The target was an archaeal ArsR family transcriptional regulator.

Target sequence: MPKVAREQPLAELTLRKYEKPYDLHGRDLMKKICLSLGLLQPGDSRDVIVDILGVLIASKESLDSVEVERRVKESRKKALVQVHGVAPSNIRRQLKRLRDLYLVEKLGNQYRIAENAKLIDLFEEKIEKFYLKTIIERVKEYLRAIP

Starting minibinder sequence: MSSQEDLFEFFLRAAERYARAPSESSLRFAKDVYREFLYQINTDPELKREYPDLARRFDRAFRELERVVRRAAQ

Computed backbone of the complex, before any changes:
């Protein structure tokens, strides 16, 4: 039998339930999506991940981190929000968070929405049916261990 | 349908996507699914006893994916 690591890295997914999105559009919709997925904390003004996700969704081509940063700065200026927190290291850190949730992929030095798929399809297939399910099953294993 | 059989199906679909159109997304997902399967089998003696044939098939499929990845890197 092959042997691999017995303990997986800590896996965490925060989901929040908000109201129906009837009247949310543009950046407001994107912000609520990030809040719903735990990518942004309520009340946190450091919301650059909102613009990163929006830039990648709007792009027809994959982008390196420098181009992501440039478009994020443009997006934040148009939305009249502060541009601080857009340092290159923070951009790469937020891109890694999106990659860890299977929403974004890196092709060489370029980034895009994974497989150019719709986010709902990525969520259902990779997060709901696999990532979340494995977390839920582990929690149930702990609960079943109660004598 | 057992969750182990579901993991194998997820793996096969991701590996097929990679073979047709190599991408970080399909490869990473396939690897994550395989590691989850191995973790379950290695830490649950009942599953290890119940699914020895599935474990062999999964391991074979993973080794084939590894060969595909190596060829794509050359």
């Amino acid at each position: 039998m092959p042997k691999v690591a017995r303990e997986q890295p800590l896996a965490e997914l925060t989901l929040r339930k908000y109201e129906k999105p009837y009247d949310l559009h543009g950046r407001d919709l994107m912000k609520k999506i990030c809040l719903s997925l735990g990518l942004l904390q309520p009340g946190d003004s450091r919301d650059v991940i909102v613009d990163i996700l929006g830039v990648l969704i709007a792009s027809k081509e994959s982008l390196d981190s420098v181009e992501v940063e440039r478009r994020v700065k443009e997006s934040r200026k148009k939305a009249l929000v502060q541009v601080h927190g857009v340092a290159p290291s923070n951009i790469r850190r937020q891109l890694k968070r999106l990659r860890d949730l299977y929403l974004v992929e890196k092709l060489g030095n370029q980034y895009r929405i994974a497989e150019n798929a719709k986010l709902i399809d990525l969520f259902e297939e990779k997060i709901e049916k696999f990532y979340l399910k494995t977390i839920i099953e582990r929690v149930k294993e702990y609960l079943r261990a109660i004598p | 349908m057992s969750s182990q059989e579901d993991l194998f199906e997820f793996f096969l679909r991701a590996a097929e996507r990679y073979a047709r159109a190599p991408s970080e997304s399909s490869l990473r997902f396939a690897k994550d699914v395989y590691r989850e399967f191995l973790y379950q089998i290695n830490t649950d003696p009942e599953l290890k006893r119940e699914y020895p044939d599935l474990a062999r098939r999964f391991d074979r499929a993973f080794r084939e994916l590894e060969r595909v990845v190596r060829r794509a890197a050359q």

All structures and effects on binding described here were computed predictions, not measurements.

The first trial made K48D in the binder's third helix, where Lys48 had no lasting contact with the target. Checked in silico, the mutation looked like a wash. Asp48 found no steady partner either, so the charge reversal probably lay too far from the interface to matter. The starting design remained the parent sequence, the best so far and the basis for the next trial.

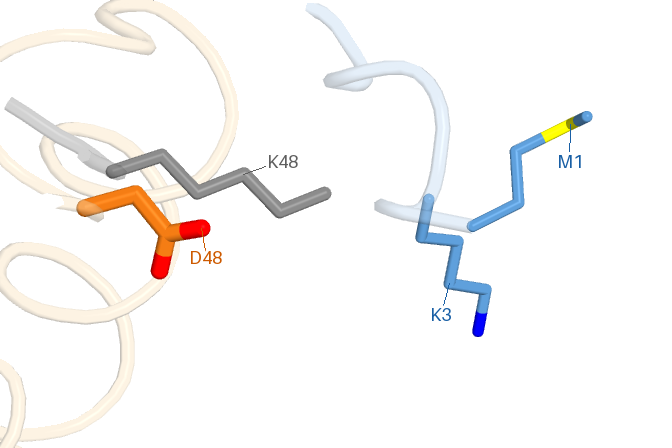
K48D is shown with target Met1 and Lys3, with the old side chain in gray, the new one in orange and target residues in blue. These views use one predicted model apiece and draw its polar contacts as dashes; only those that persist from model to model count as bonds in the text.

Trial 2, F29A, removed a ring from the binder's second helix that had rested against target Tyr102, Lys126 and Phe130. Binding was expected to decrease relative to the parent sequence. Ala29 could not be placed reliably, so its contacts were unknown, but a methyl group presumably offered little in exchange for the ring. Phe29 was kept.

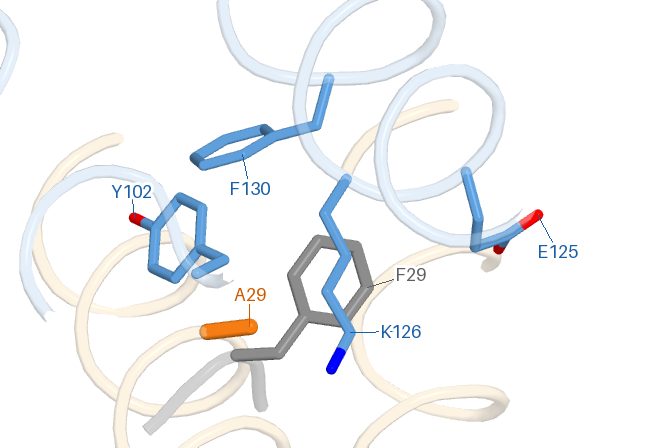
F29A is shown with target Tyr102, Glu125, Lys126 and Phe130.

In trial 3, Y39F took the hydroxyl off binder Tyr39, a second-helix residue lying against target Arg138. The edited binder was predicted to bind about as strongly as before. Phe39 touched target Val4 instead. Elsewhere, binder Arg17 gained a salt bridge to target Glu125, and binder Asp32 and Arg35 met target Leu10 and Pro9, respectively. These shifts apparently brought no net benefit, and the mutation was dropped.

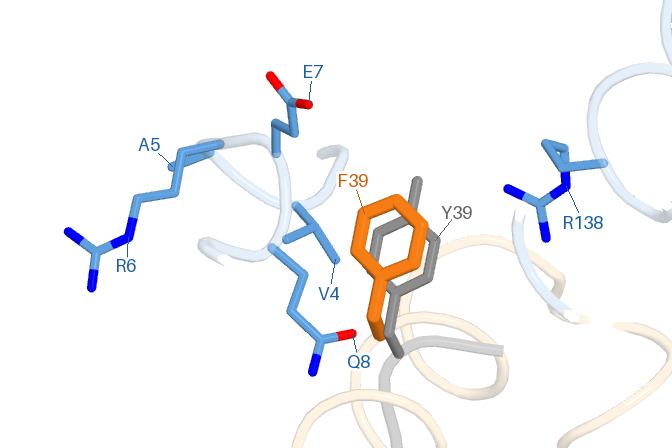
Y39F is shown with target Val4 through Gln8 and Arg138.

Trial 4, D6E, lengthened an acidic side chain in the binder's first helix that formed a salt bridge with target Lys133. The modelled association seemed to hold. Glu6 made the same bridge, suggesting that the extra reach added little in this setting, and the parent sequence stayed as it was.

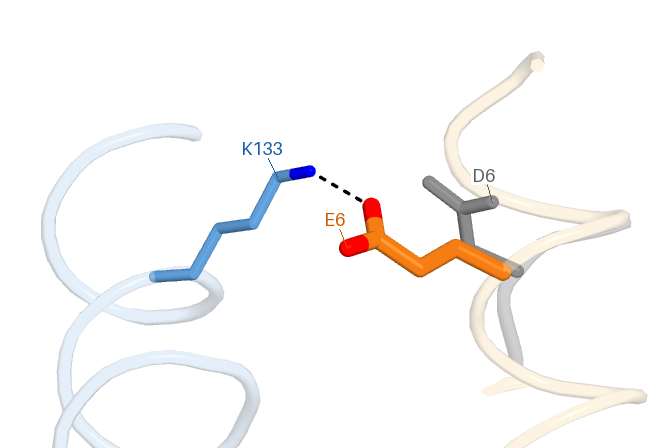
D6E is shown with target Lys133.

Trial 5 made S3R near the start of the same helix, where Ser3 only grazed target Lys133. In silico, this looked like an upgrade. Arg3 lay along target Lys133 and hydrogen-bonded to target Thr134 and to the backbone of Lys129 and Phe130. Arginine is long and carries several hydrogen-bond donors, which likely let it engage a target helix that serine could hardly reach. S3R entered the parent sequence.

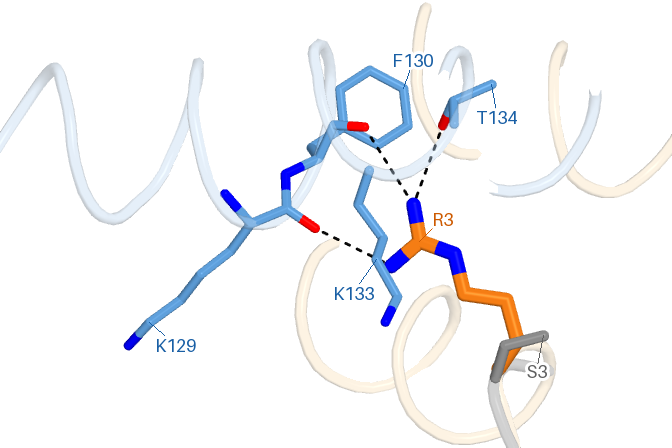
S3R is shown with target Lys129, Phe130, Lys133 and Thr134.

In trial 6, D32P replaced a second-helix aspartate that hydrogen-bonded to target Tyr102 and sat against both that ring and target Phe130. Binding was expected to fall far below that of the parent sequence. No dependable placement emerged for Pro32. Proline cannot supply the side-chain hydrogen bond and tends to distort helices, and either effect could have contributed. Asp32 was retained.

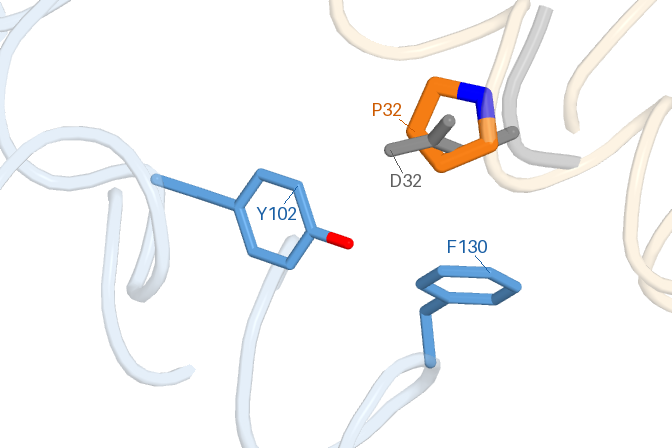
D32P is shown with target Tyr102 and Phe130.

Trial 7 introduced F10L in the binder's first helix, where Phe10 contacted target Lys129 and Phe130. This binder was predicted to bind much more strongly. Leu10 kept both partners and also reached target Glu125. Binder Arg28 gained a hydrogen bond to the backbone of target Arg99 and a contact with target Tyr102. However, binder Arg13 came near the like charge of target Lys129, and binder Glu24 lost its packing against target Glu105 and Lys106 and its bond to the latter's backbone.

The smaller, branched side chain may have let the helices settle better against the target, although these mixed changes did not fully explain so large a gain. F10L joined S3R in the parent sequence.

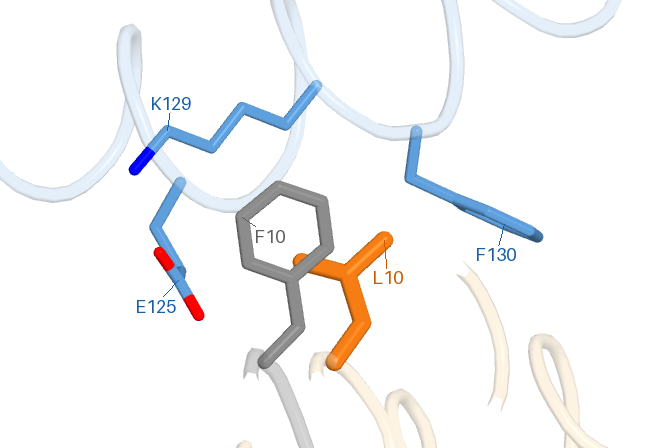
F10L is shown with target Glu125, Lys129 and Phe130.

Trial 8, F29Y, added a hydroxyl to the binder ring that sat among target Tyr102, Lys126 and Phe130. The computed association seemed to deteriorate sharply. Tyr29 kept those neighbours, touched target Glu125 and hydrogen-bonded to its backbone. Binder Arg28 gained a salt bridge to target Asp100, while binder Ser25 lost its hydrogen bond to target Glu115. Making room for the hydroxyl may have shifted the second helix, but the contacts alone did not account for the size of the drop. The mutation was discarded.

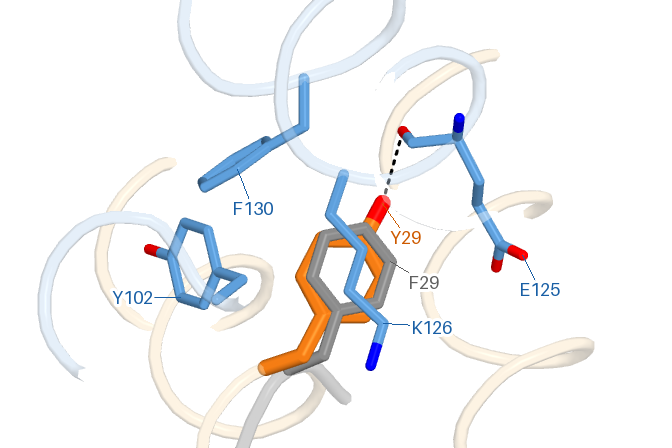
F29Y is shown with target Tyr102, Glu125, Lys126 and Phe130.

Trial 9 made S26K in the second helix, where Ser26 just brushed target Glu115 and Lys126. Checked computationally, it looked like a major downgrade. Lys26 leaned on target Glu115, but binder Ser25 lost its hydrogen bond to that residue and its contact with target Ala114. The backbone hydrogen bond from binder Glu24 to target Glu105 also disappeared. The long side chain probably crowded its neighbours out of position, and Ser26 stayed.

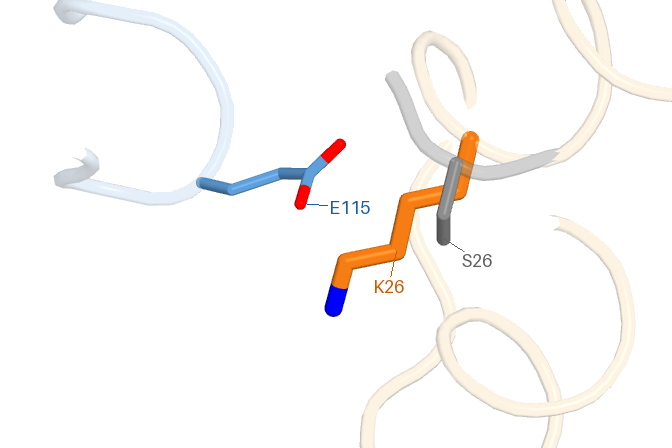
S26K is shown with target Glu115.

In trial 10, Y39T shortened binder Tyr39, which in the current parent sequence lay against target Ala5 and Arg6. Binding was expected to stay about level. Thr39 touched Glu7 in the same target loop. As with phenylalanine, the partners changed with little consequence, suggesting a loose, tolerant edge of the interface. The mutation was not carried forward.

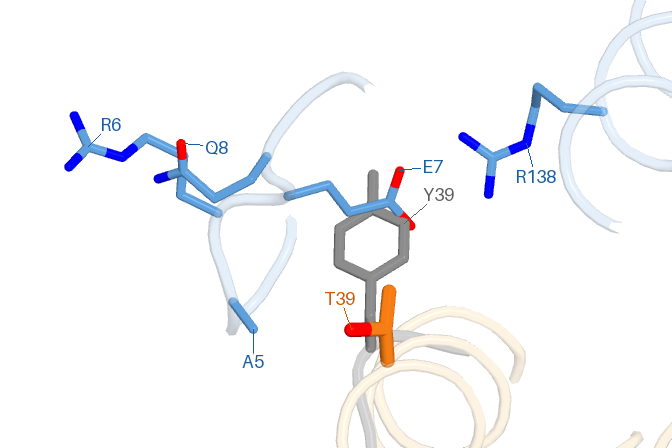
Y39T is shown with target Ala5 through Gln8 and Arg138.

Trial 11 made E24Y near the start of the second helix. Binder Glu24 had formed a salt bridge with target Arg99 and a backbone hydrogen bond to target Glu105, whose negative charge lay close to its own. The variant was predicted to bind far less strongly. Tyr24 preserved the backbone bond and rested on target Leu107, but the salt bridge was gone. The hydrophobic contact was apparently a poor substitute for the charge pair, and Glu24 was kept.

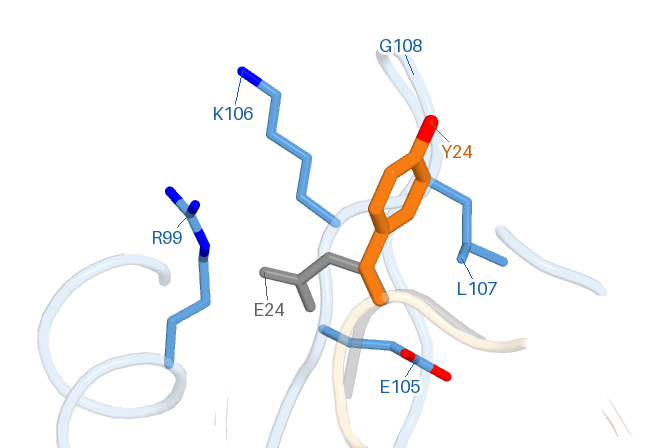
E24Y is shown with target Arg99 and Glu105 through Gly108.

Trial 12, E24K, reversed the charge of the same binder glutamate, the partner of target Arg99 and Glu105. The modelled association seemed to weaken greatly. Lys24 made only glancing contact with the target from Glu105 to Gly108, and binder Ser25 lost its hold on target Ala114 and Glu115. Together with the tyrosine result, this suggested that an acid facing target Arg99 helped anchor this end of the helix. The parent sequence was unchanged.

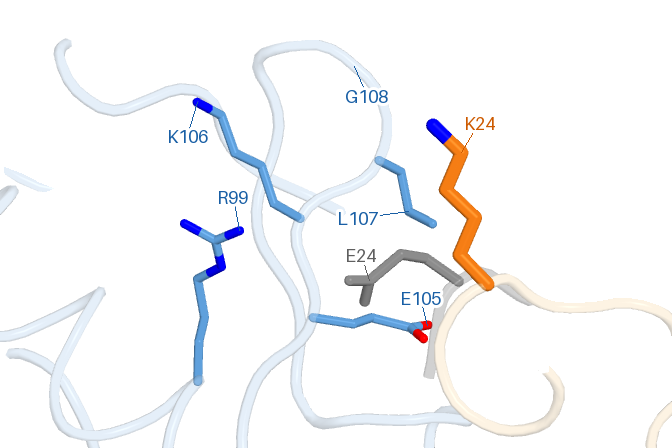
E24K is shown with target Arg99 and Glu105 through Gly108.

In trial 13, S26Q put a neutral amide in place of the binder serine that skimmed target Glu115 and Lys126. In silico, it looked like a downgrade. Gln26 lay against target Glu115 and hydrogen-bonded to it, so the new contacts did not explain the loss. Since lysine had also fared poorly, the position may have had little room for a long side chain. Ser26 was retained.

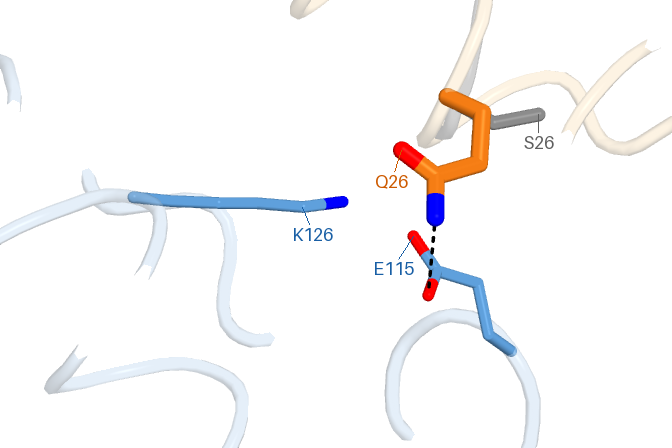
S26Q is shown with target Glu115 and Lys126.

Trial 14, L10R, replaced the binder leucine nestled against target Glu125, Lys129 and Phe130. Binding was expected to decrease relative to the parent sequence. Arg10 formed a salt bridge with target Glu125, touched Lys129 and hydrogen-bonded to its backbone, but no longer contacted Phe130. Binder Arg3 also lost its hydrogen bonds to target Thr134 and the Phe130 backbone. The new polar contacts probably did not repay the lost hydrophobic fit and the disturbance to Arg3, and Leu10 stayed.

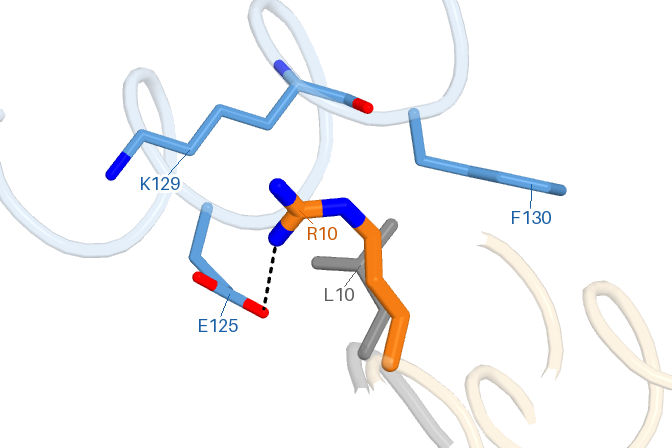
L10R is shown with target Glu125, Lys129 and Phe130.

Trial 15 made D6E in a parent sequence that now carried S3R+F10L, where binder Asp6 had no persistent target contact. The edited binder was predicted to bind more strongly. Glu6 formed a salt bridge with target Lys133, whose charge now also lay close to binder Arg3. The extra methylene likely mattered because aspartate no longer made the bridge, whereas in trial 4 either acid could. D6E was carried forward.

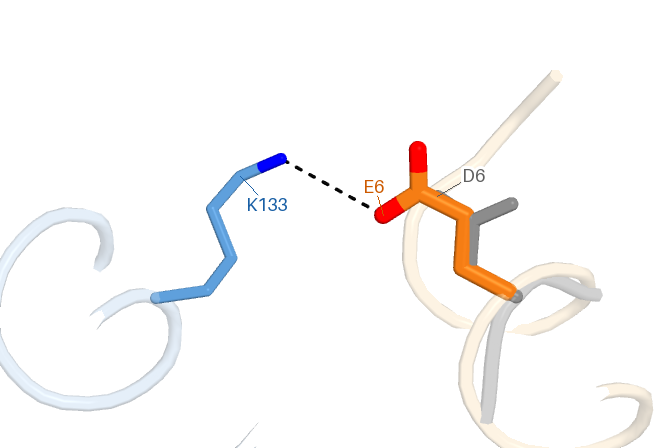
D6E is shown with target Lys133.

In trial 16, R28Y replaced a second-helix arginine that touched target Tyr102 and hydrogen-bonded to the backbone of target Arg99, despite their like charges. The computed association seemed to deteriorate. Tyr28 made no stable contact, and binder Asp32 stopped packing against target Tyr102. A rigid ring presumably could not follow the flexible arginine's path to the target backbone. Arg28 was kept.

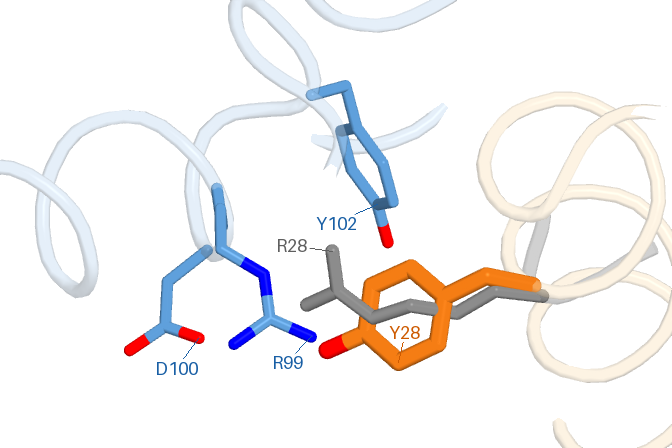
R28Y is shown with target Arg99, Asp100 and Tyr102.

Trial 17, F29D, put an acid in place of the binder ring that contacted target Tyr102, Lys126 and Phe130. Checked in silico, it looked like a wash. Asp29 gave up the aromatic partners and sat near the like charge of target Glu115, but it stayed against target Lys126 and formed a salt bridge with it. Binder Asp32 lost its packing against target Tyr102. The new charge pair, which alanine could not offer, may have offset these losses. Phe29 remained in the parent sequence.

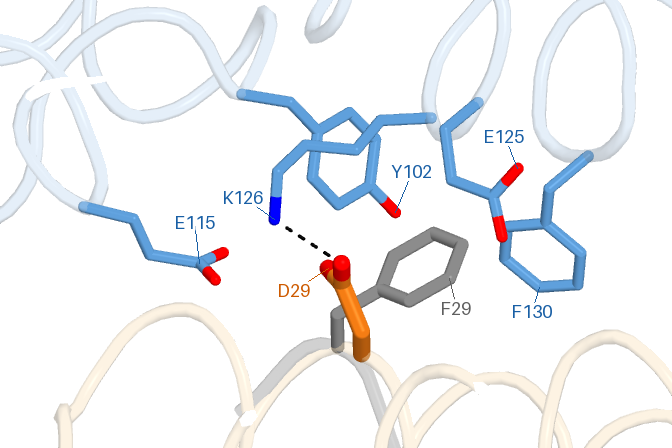
F29D is shown with target Tyr102, Glu115, Glu125, Lys126 and Phe130.

Trial 18 made R17K in the first helix, where binder Arg17 formed salt bridges with target Glu115 and Glu125 while lying near the positive charge of target Lys126. Binding was expected to stay level with the parent sequence. Lys17 lay against target Glu115 and kept only that bridge, and binder Ser26 gained a backbone hydrogen bond to the same glutamate. That bond and reduced repulsion from Lys126 may have balanced the lost bridge. The mutation was not adopted.

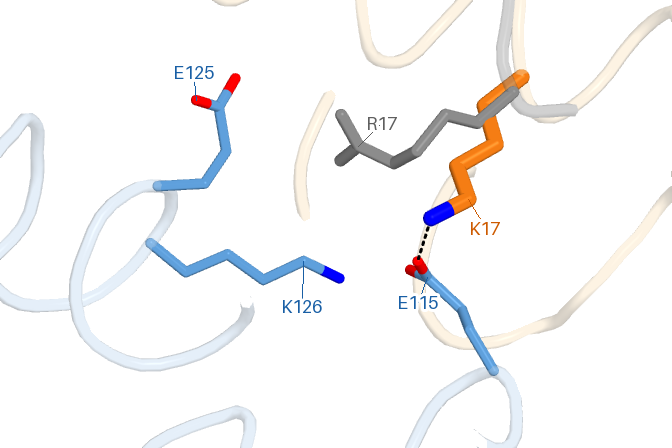
R17K is shown with target Glu115, Glu125 and Lys126.

The best design overall carried S3R+D6E+F10L. It had a confidently modelled interface and was predicted to bind far better than the starting design.

Final sequence: MSRQEELFELFLRAAERYARAPSESSLRFAKDVYREFLYQINTDPELKREYPDLARRFDRAFRELERVVRRAAQ

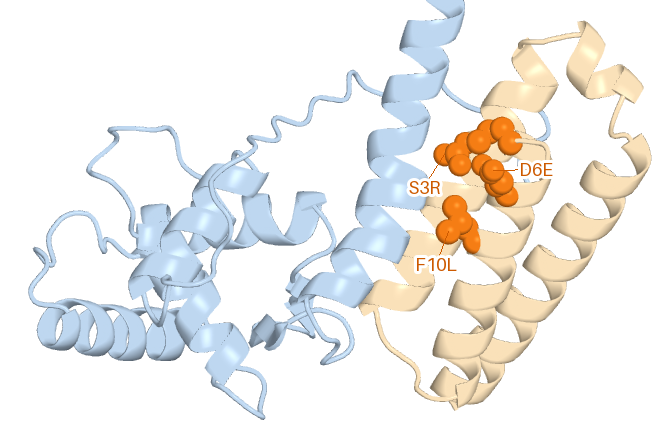
The whole final complex is shown with the target in pale blue, the binder in pale orange and the side chains that differ from the start as orange spheres.

Overall, the predictions favored a binder whose first two helices gathered around target Phe130, using Leu7, Leu10, Phe29, Asp32, Val33 and Glu36. In the first helix, they preferred long charged side chains that could reach the target helix: arginine at position 3 for hydrogen bonds to its backbone and Thr134, and glutamate at position 6 for Lys133, a benefit seen only with S3R+F10L present. Binder position 10 did best with a medium-sized aliphatic residue, leucine, rather than phenylalanine or arginine.

In the second helix, the predictions favored an acid at position 24 facing target Arg99, a small residue at 26, arginine at 28 reaching the target backbone, and aspartate at 32 beside target Tyr102. Binder Ser25 was never mutated, but several of the largest predicted losses coincided with the loss of its hydrogen bond to target Glu115. Position 29 accepted either phenylalanine for packing or aspartate for pairing with target Lys126, and binder positions 17, 39 and 48 tolerated the substitutions tried. The changes to avoid, by these predictions, were tyrosine or lysine at 24, long side chains at 26, tyrosine at 28, alanine or tyrosine at 29, and proline at 32.